The starting design was an antibody Fv set against a largely helical patch of the bacterial arsenical resistance operon trans-acting repressor ArsD. All structures and binding effects described here were computed from models of the interface, not measured.

Target sequence: MTELTVFDPPQCCSTGVCGPSVDPKLSKLAADLDWVKKQGVSVIRYNLSQQPGAFVENATVKDILQRRGEDALPVFLVDGEVMSQGSYPDRQALAAWVGIKAESADTESAGGCGGNDQSPGSGCC

Starting design: VH: QVQLVQSGAEVKKPGASVKVSCKGSGYTFTKYNYHWVRQAPGQRLEWIGEINPKNGNTKYNQKFKGRVTLTVDISASTAYMELSSLRSEDTAVYYCARSTNDDSDGRPIDIWGQGTLVTVSS VL: DVVMTQSPLSLPVTPGEPASISCRSSQSLQLVPGLNFLNWYLQKPGQSPQLLIYGASNRASGVPDRFSGSGSGTDFTLKISRVEAEDVGVYYCMQDLDSPYTFGQGTKVEIK

With each chain numbered sequentially, light CDR1 laid L31 on target L65, V32 on target L48 and E70, L35 on target P52, and F37 on target V56. In light CDR3, L97 rested on target V56 and K62 and hydrogen-bonded through its backbone to that lysine, which also formed a salt bridge with light D98. In heavy CDR3, D103 hydrogen-bonded to the backbone of target A54, and R107 paired with target E57, an acid that also lay near the like-charged heavy E50.

Light V32P underperformed the starting design in silico. The valine had leaned on target L48 and E70, whereas the proline could not be placed reliably. Its ring may have restricted the loop's shape, but no dependable contacts were available to show this.

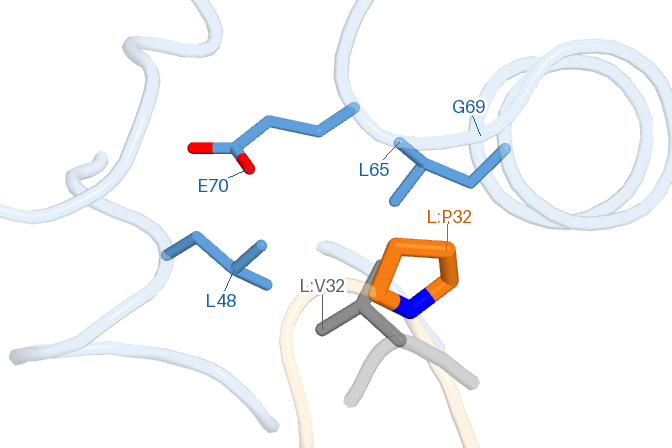
Light V32P, with the old side chain gray, the new one orange, and target L48, L65, G69 and E70 blue. Dashes in these pictures mark polar contacts in a single prediction; only those that persist from model to model count as bonds in the text.

Light L97F made the modelled interaction far stronger, and this mutant became the current lead. Phenylalanine kept the contacts with target V56 and K62, including the backbone hydrogen bond, and also reached Q66. Nearby, light L31 gained target F55 and K62, and light V32 gained target L65. The broad ring probably covered the helical surface more fully and helped seat its neighbours.

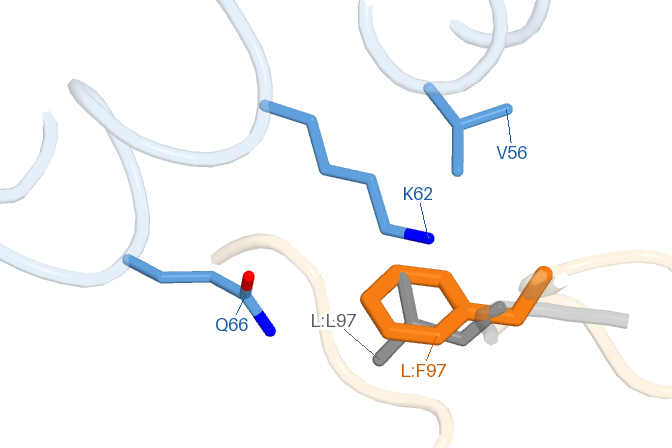
Light L97F beside target V56, K62 and Q66.

Heavy G106L was expected to be a weaker binder than the current lead. Leucine settled against target P52, which glycine had only grazed, but light L35 lost target L48, light F37 lost target P52, and light Y101 lost a hydrogen bond to target E57. The local gain apparently came at the light chain's expense.

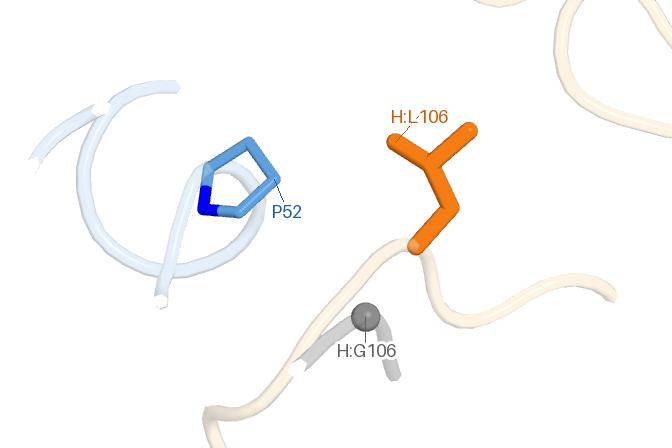
Heavy G106L beside target P52.

With light F97Q, the modelled interaction weakened. Glutamine only skimmed target V56, K62 and Q66, and heavy D103 lost contact with target Q51, although light L31 picked up target V56. A flexible polar side chain seemed a poor substitute for the ring's nonpolar face.

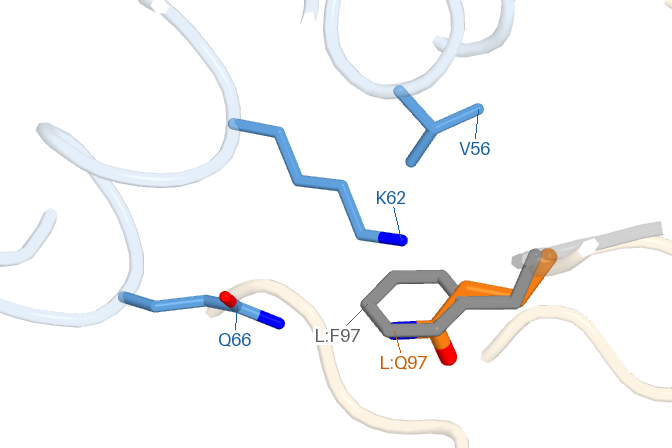
Light F97Q with target V56, K62 and Q66.

Light L31Y underperformed by a wide margin in silico. Leucine had nestled among target F55, K62 and L65, and the tyrosine's placement was uncertain. A bulky ring with a hydroxyl may have fitted this mostly nonpolar site badly.

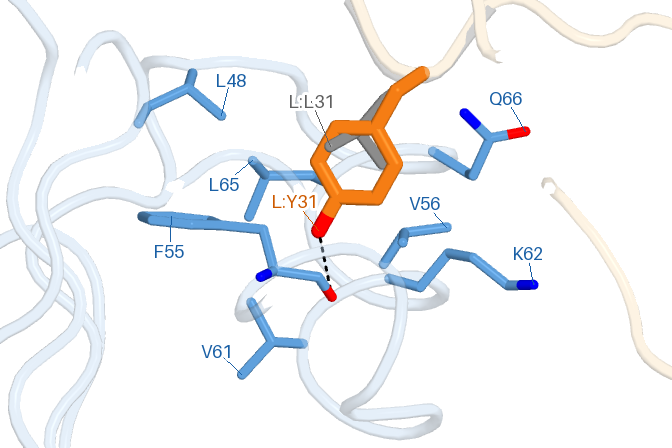
Light L31Y among target residues including F55, K62 and L65.

The light Q30H mutant was predicted to bind more weakly. Glutamine had brushed target Q66, while histidine found no lasting partner. Light V32 also lost target L65 as light L31 gained target V56, suggesting that the swap acted through a small shift of the loop.

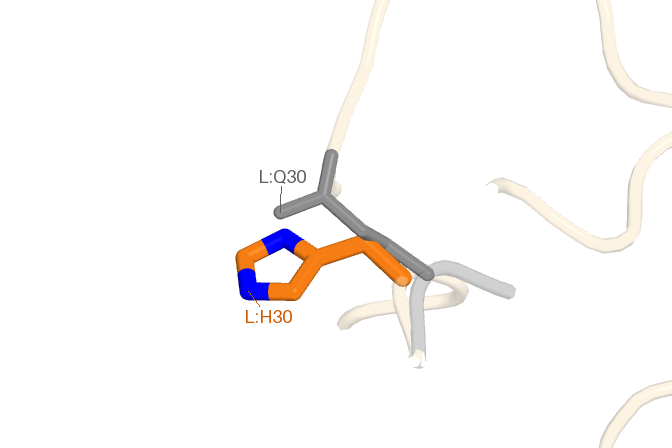
The site of light Q30H.

Light Y101K left the modelled interaction essentially unchanged and was not kept. Tyrosine's hydrogen bond to target E57 disappeared, and lysine made no steady contact despite its complementary charge. That hydrogen bond appeared dispensable.

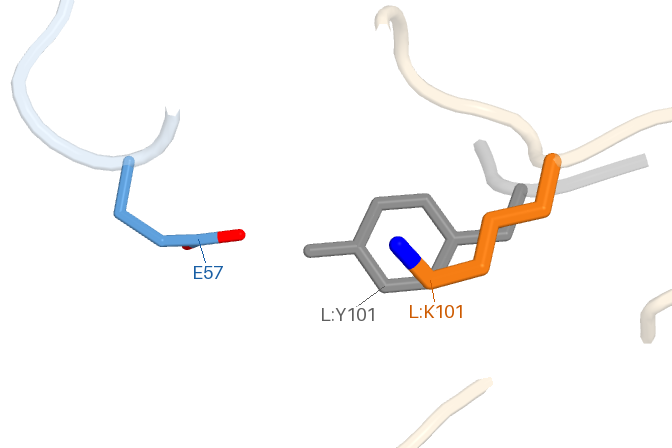
Light Y101K with target E57.

Swapping in light L35R weakened the modelled interaction. Leucine had covered target L48 and P52; arginine kept P52 and hydrogen-bonded to the backbone of target S49, but gave up L48. Light L31 meanwhile traded target F55 for V56. The new polar bond probably did not repay the lost hydrophobic contact.

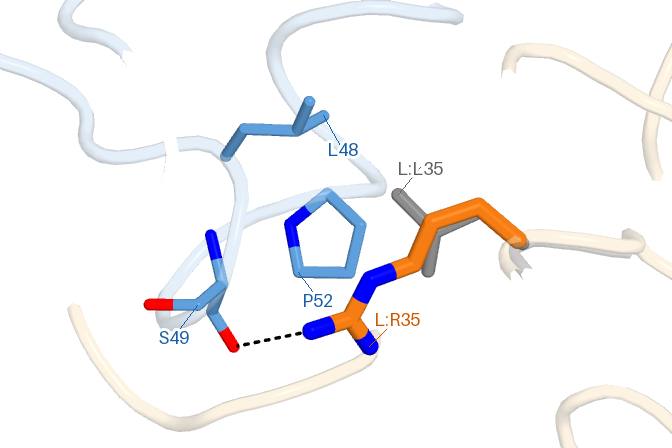
Light L35R beside target L48, S49 and P52.

Light D98K performed about as well as the current lead in silico, and the aspartate stayed. The salt bridge to target K62 gave way to a glancing contact. Exposed ion pairs often contribute little because water competes for both partners, which may explain why even a charge reversal was tolerated.

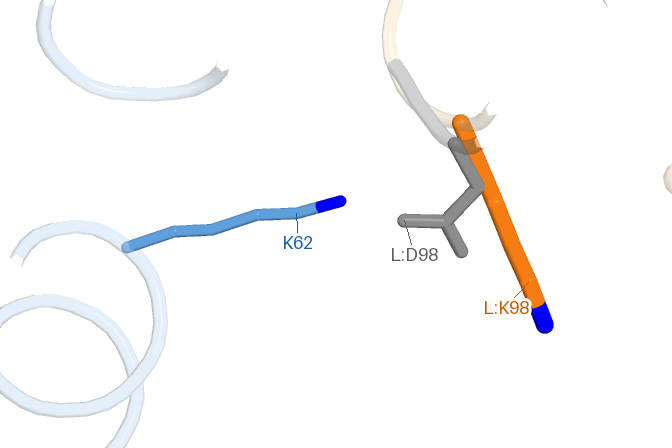
Light D98K with target K62.

Heavy D102P outperformed in silico and joined light L97F in the current lead. Aspartate had made no steady contact, whereas proline lay against target A54 and E57, and light L31 gained target V56. In exchange, heavy D103 lost target Q51, and heavy R107 lost target G53 and its salt bridge to E57. Proline may have helped by adding nonpolar surface, stiffening the loop, or removing a negative charge near the target's glutamate.

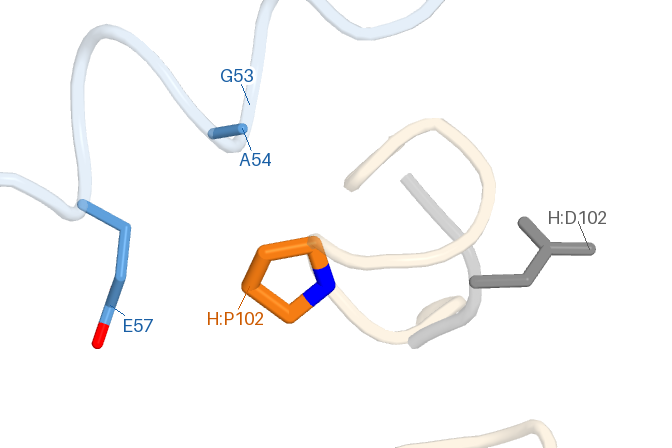
Heavy D102P near target G53, A54 and E57, with the old binder laid onto the new pose.

Light V32Y was expected to be a weaker binder than this new lead. Tyrosine retained valine's contacts with target L48 and E70 and added P10. The contacts did not explain the decline, though the loop may have preferred a compact side chain.

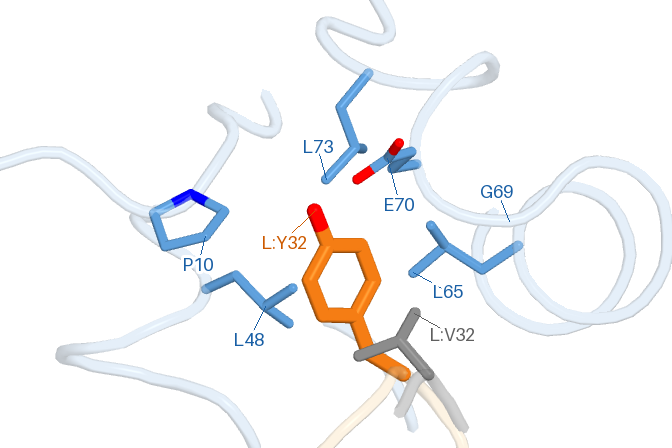
Light V32Y among target residues including P10, L48 and E70.

Light V32K also underperformed in silico. Lysine still lay against target L48 and E70, and it formed a salt bridge with the latter. The cost of immobilising and partly desolvating a long, charged side chain may have outweighed that pairing. Valine thus ranked above proline, tyrosine and lysine here.

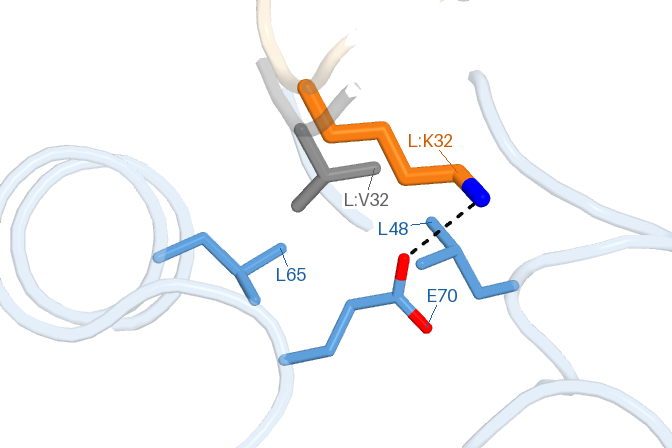
Light V32K beside target L48, L65 and E70.

Heavy S104Y made no appreciable difference to predicted binding and was set aside. Serine had skirted target Q50 and Q51. The tyrosine residue made a backbone hydrogen bond to Q51, and light V32 gained target G69, but the ring itself found no surface to rest on.

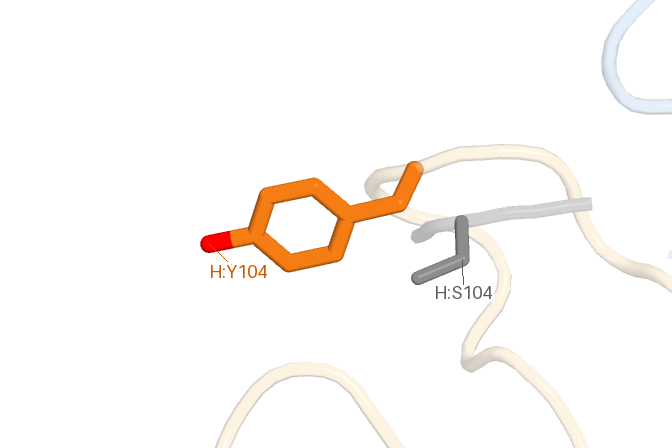
The site of heavy S104Y.

The modelled interaction held level with light D96N, so the current lead stood. Aspartate and asparagine each made only marginal contact with target V56, and the charge at this position seemed to matter little.

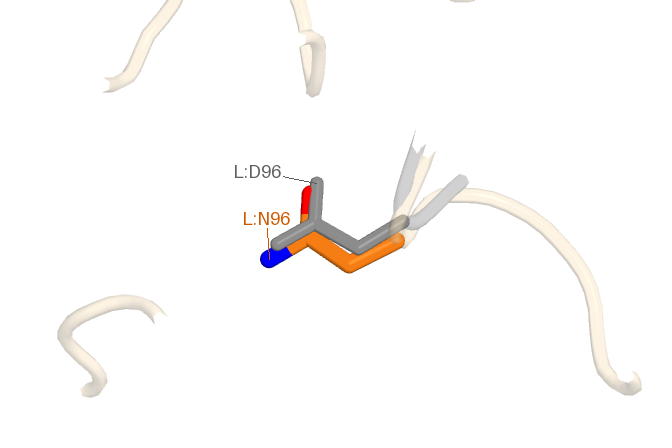
The site of light D96N.

Light F37I gave a weaker predicted binder. Phenylalanine had spanned target P52 and V56, but isoleucine reached only V56, and heavy P102 lost target A54. Hydrophobicity alone was apparently insufficient without the ring's reach.

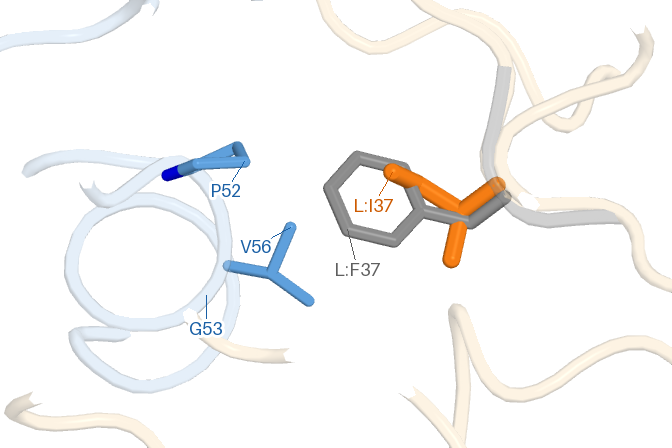
Light F37I beside target P52, G53 and V56.

With heavy G106Y, the modelled interaction grew stronger, and the swap was carried forward. Glycine had scarcely met target G53, while tyrosine lay against target P52 with no contacts lost elsewhere. Leucine had reached the same proline but cost light-chain contacts. Aromatic faces pair well with proline rings, so a flat side chain may have fitted better, although only tyrosine was tried with heavy P102 present.

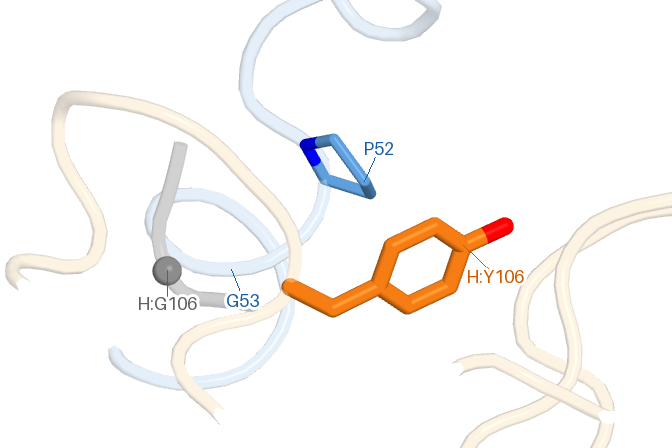
Heavy G106Y beside target P52 and G53.

Light L31F underperformed the current lead in silico. Leucine had contacted target K62 and L65, and phenylalanine added L48, F55, V56 and Q66, so the extent of contact did not explain the result. Together with the tyrosine mutant, it suggested that this site accommodated a branched aliphatic side chain more comfortably than a rigid ring.

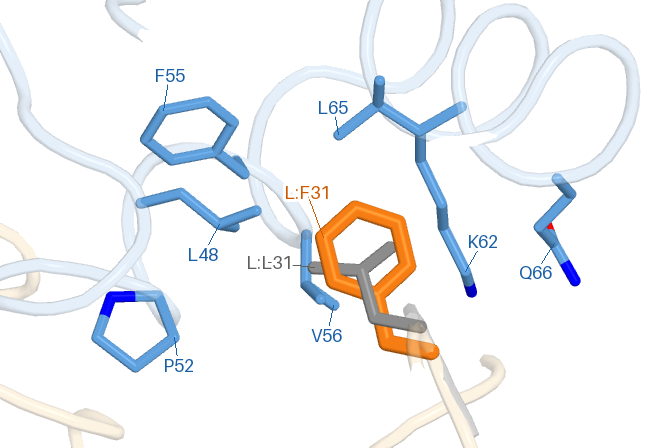
Light L31F among target residues including L48, F55, V56, K62, L65 and Q66.

The best design overall carried light L97F + heavy D102P + heavy G106Y. It was expected to be a far stronger binder than the start, and its interface was predicted with confidence. In that model, heavy K59 and R107 both formed salt bridges with target E57, heavy D103 hydrogen-bonded to target Y46, and heavy D105 shared a backbone hydrogen bond with target G53. None of these heavy-chain residues was tested by a swap.

Final design: VH: QVQLVQSGAEVKKPGASVKVSCKGSGYTFTKYNYHWVRQAPGQRLEWIGEINPKNGNTKYNQKFKGRVTLTVDISASTAYMELSSLRSEDTAVYYCARSTNPDSDYRPIDIWGQGTLVTVSS VL: DVVMTQSPLSLPVTPGEPASISCRSSQSLQLVPGLNFLNWYLQKPGQSPQLLIYGASNRASGVPDRFSGSGSGTDFTLKISRVEAEDVGVYYCMQDFDSPYTFGQGTKVEIK

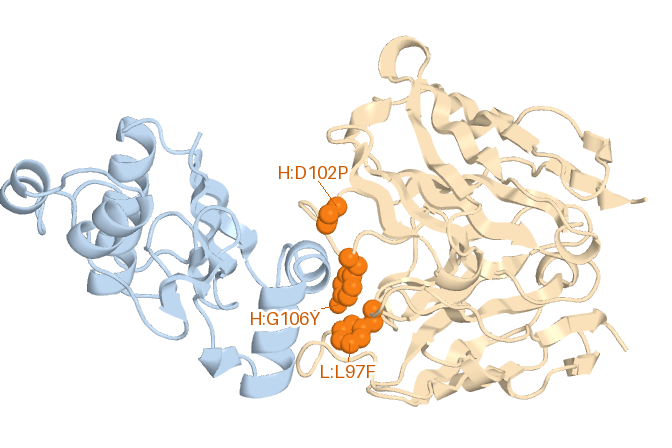
The final complex, with the target pale blue, the binder pale orange, and side chains that differ from the start as orange spheres.

The predictions favored a binder that covered the target's surface from L48 to Q66 with well-fitted, mostly nonpolar side chains. Aromatic rings suited light 97 over target V56, K62 and Q66, light 37 across target P52 and V56, and heavy 106 against target P52. Aliphatic residues suited the other main contacts of light CDR1: leucine at 31, valine at 32 and leucine at 35. Proline was preferred to aspartate at heavy 102, beside target E57.

The swaps to avoid, according to the models, were aromatic rings at light 31 or 32, proline or lysine at light 32, histidine at light 30, arginine at light 35, loss of the ring at light 37 or 97, and leucine at heavy 106. Changes of charge at light 96, 98 and 101, like tyrosine at heavy 104, made little difference. On this surface, predicted binding appeared to depend more on side-chain shape than on added salt bridges or hydrogen bonds.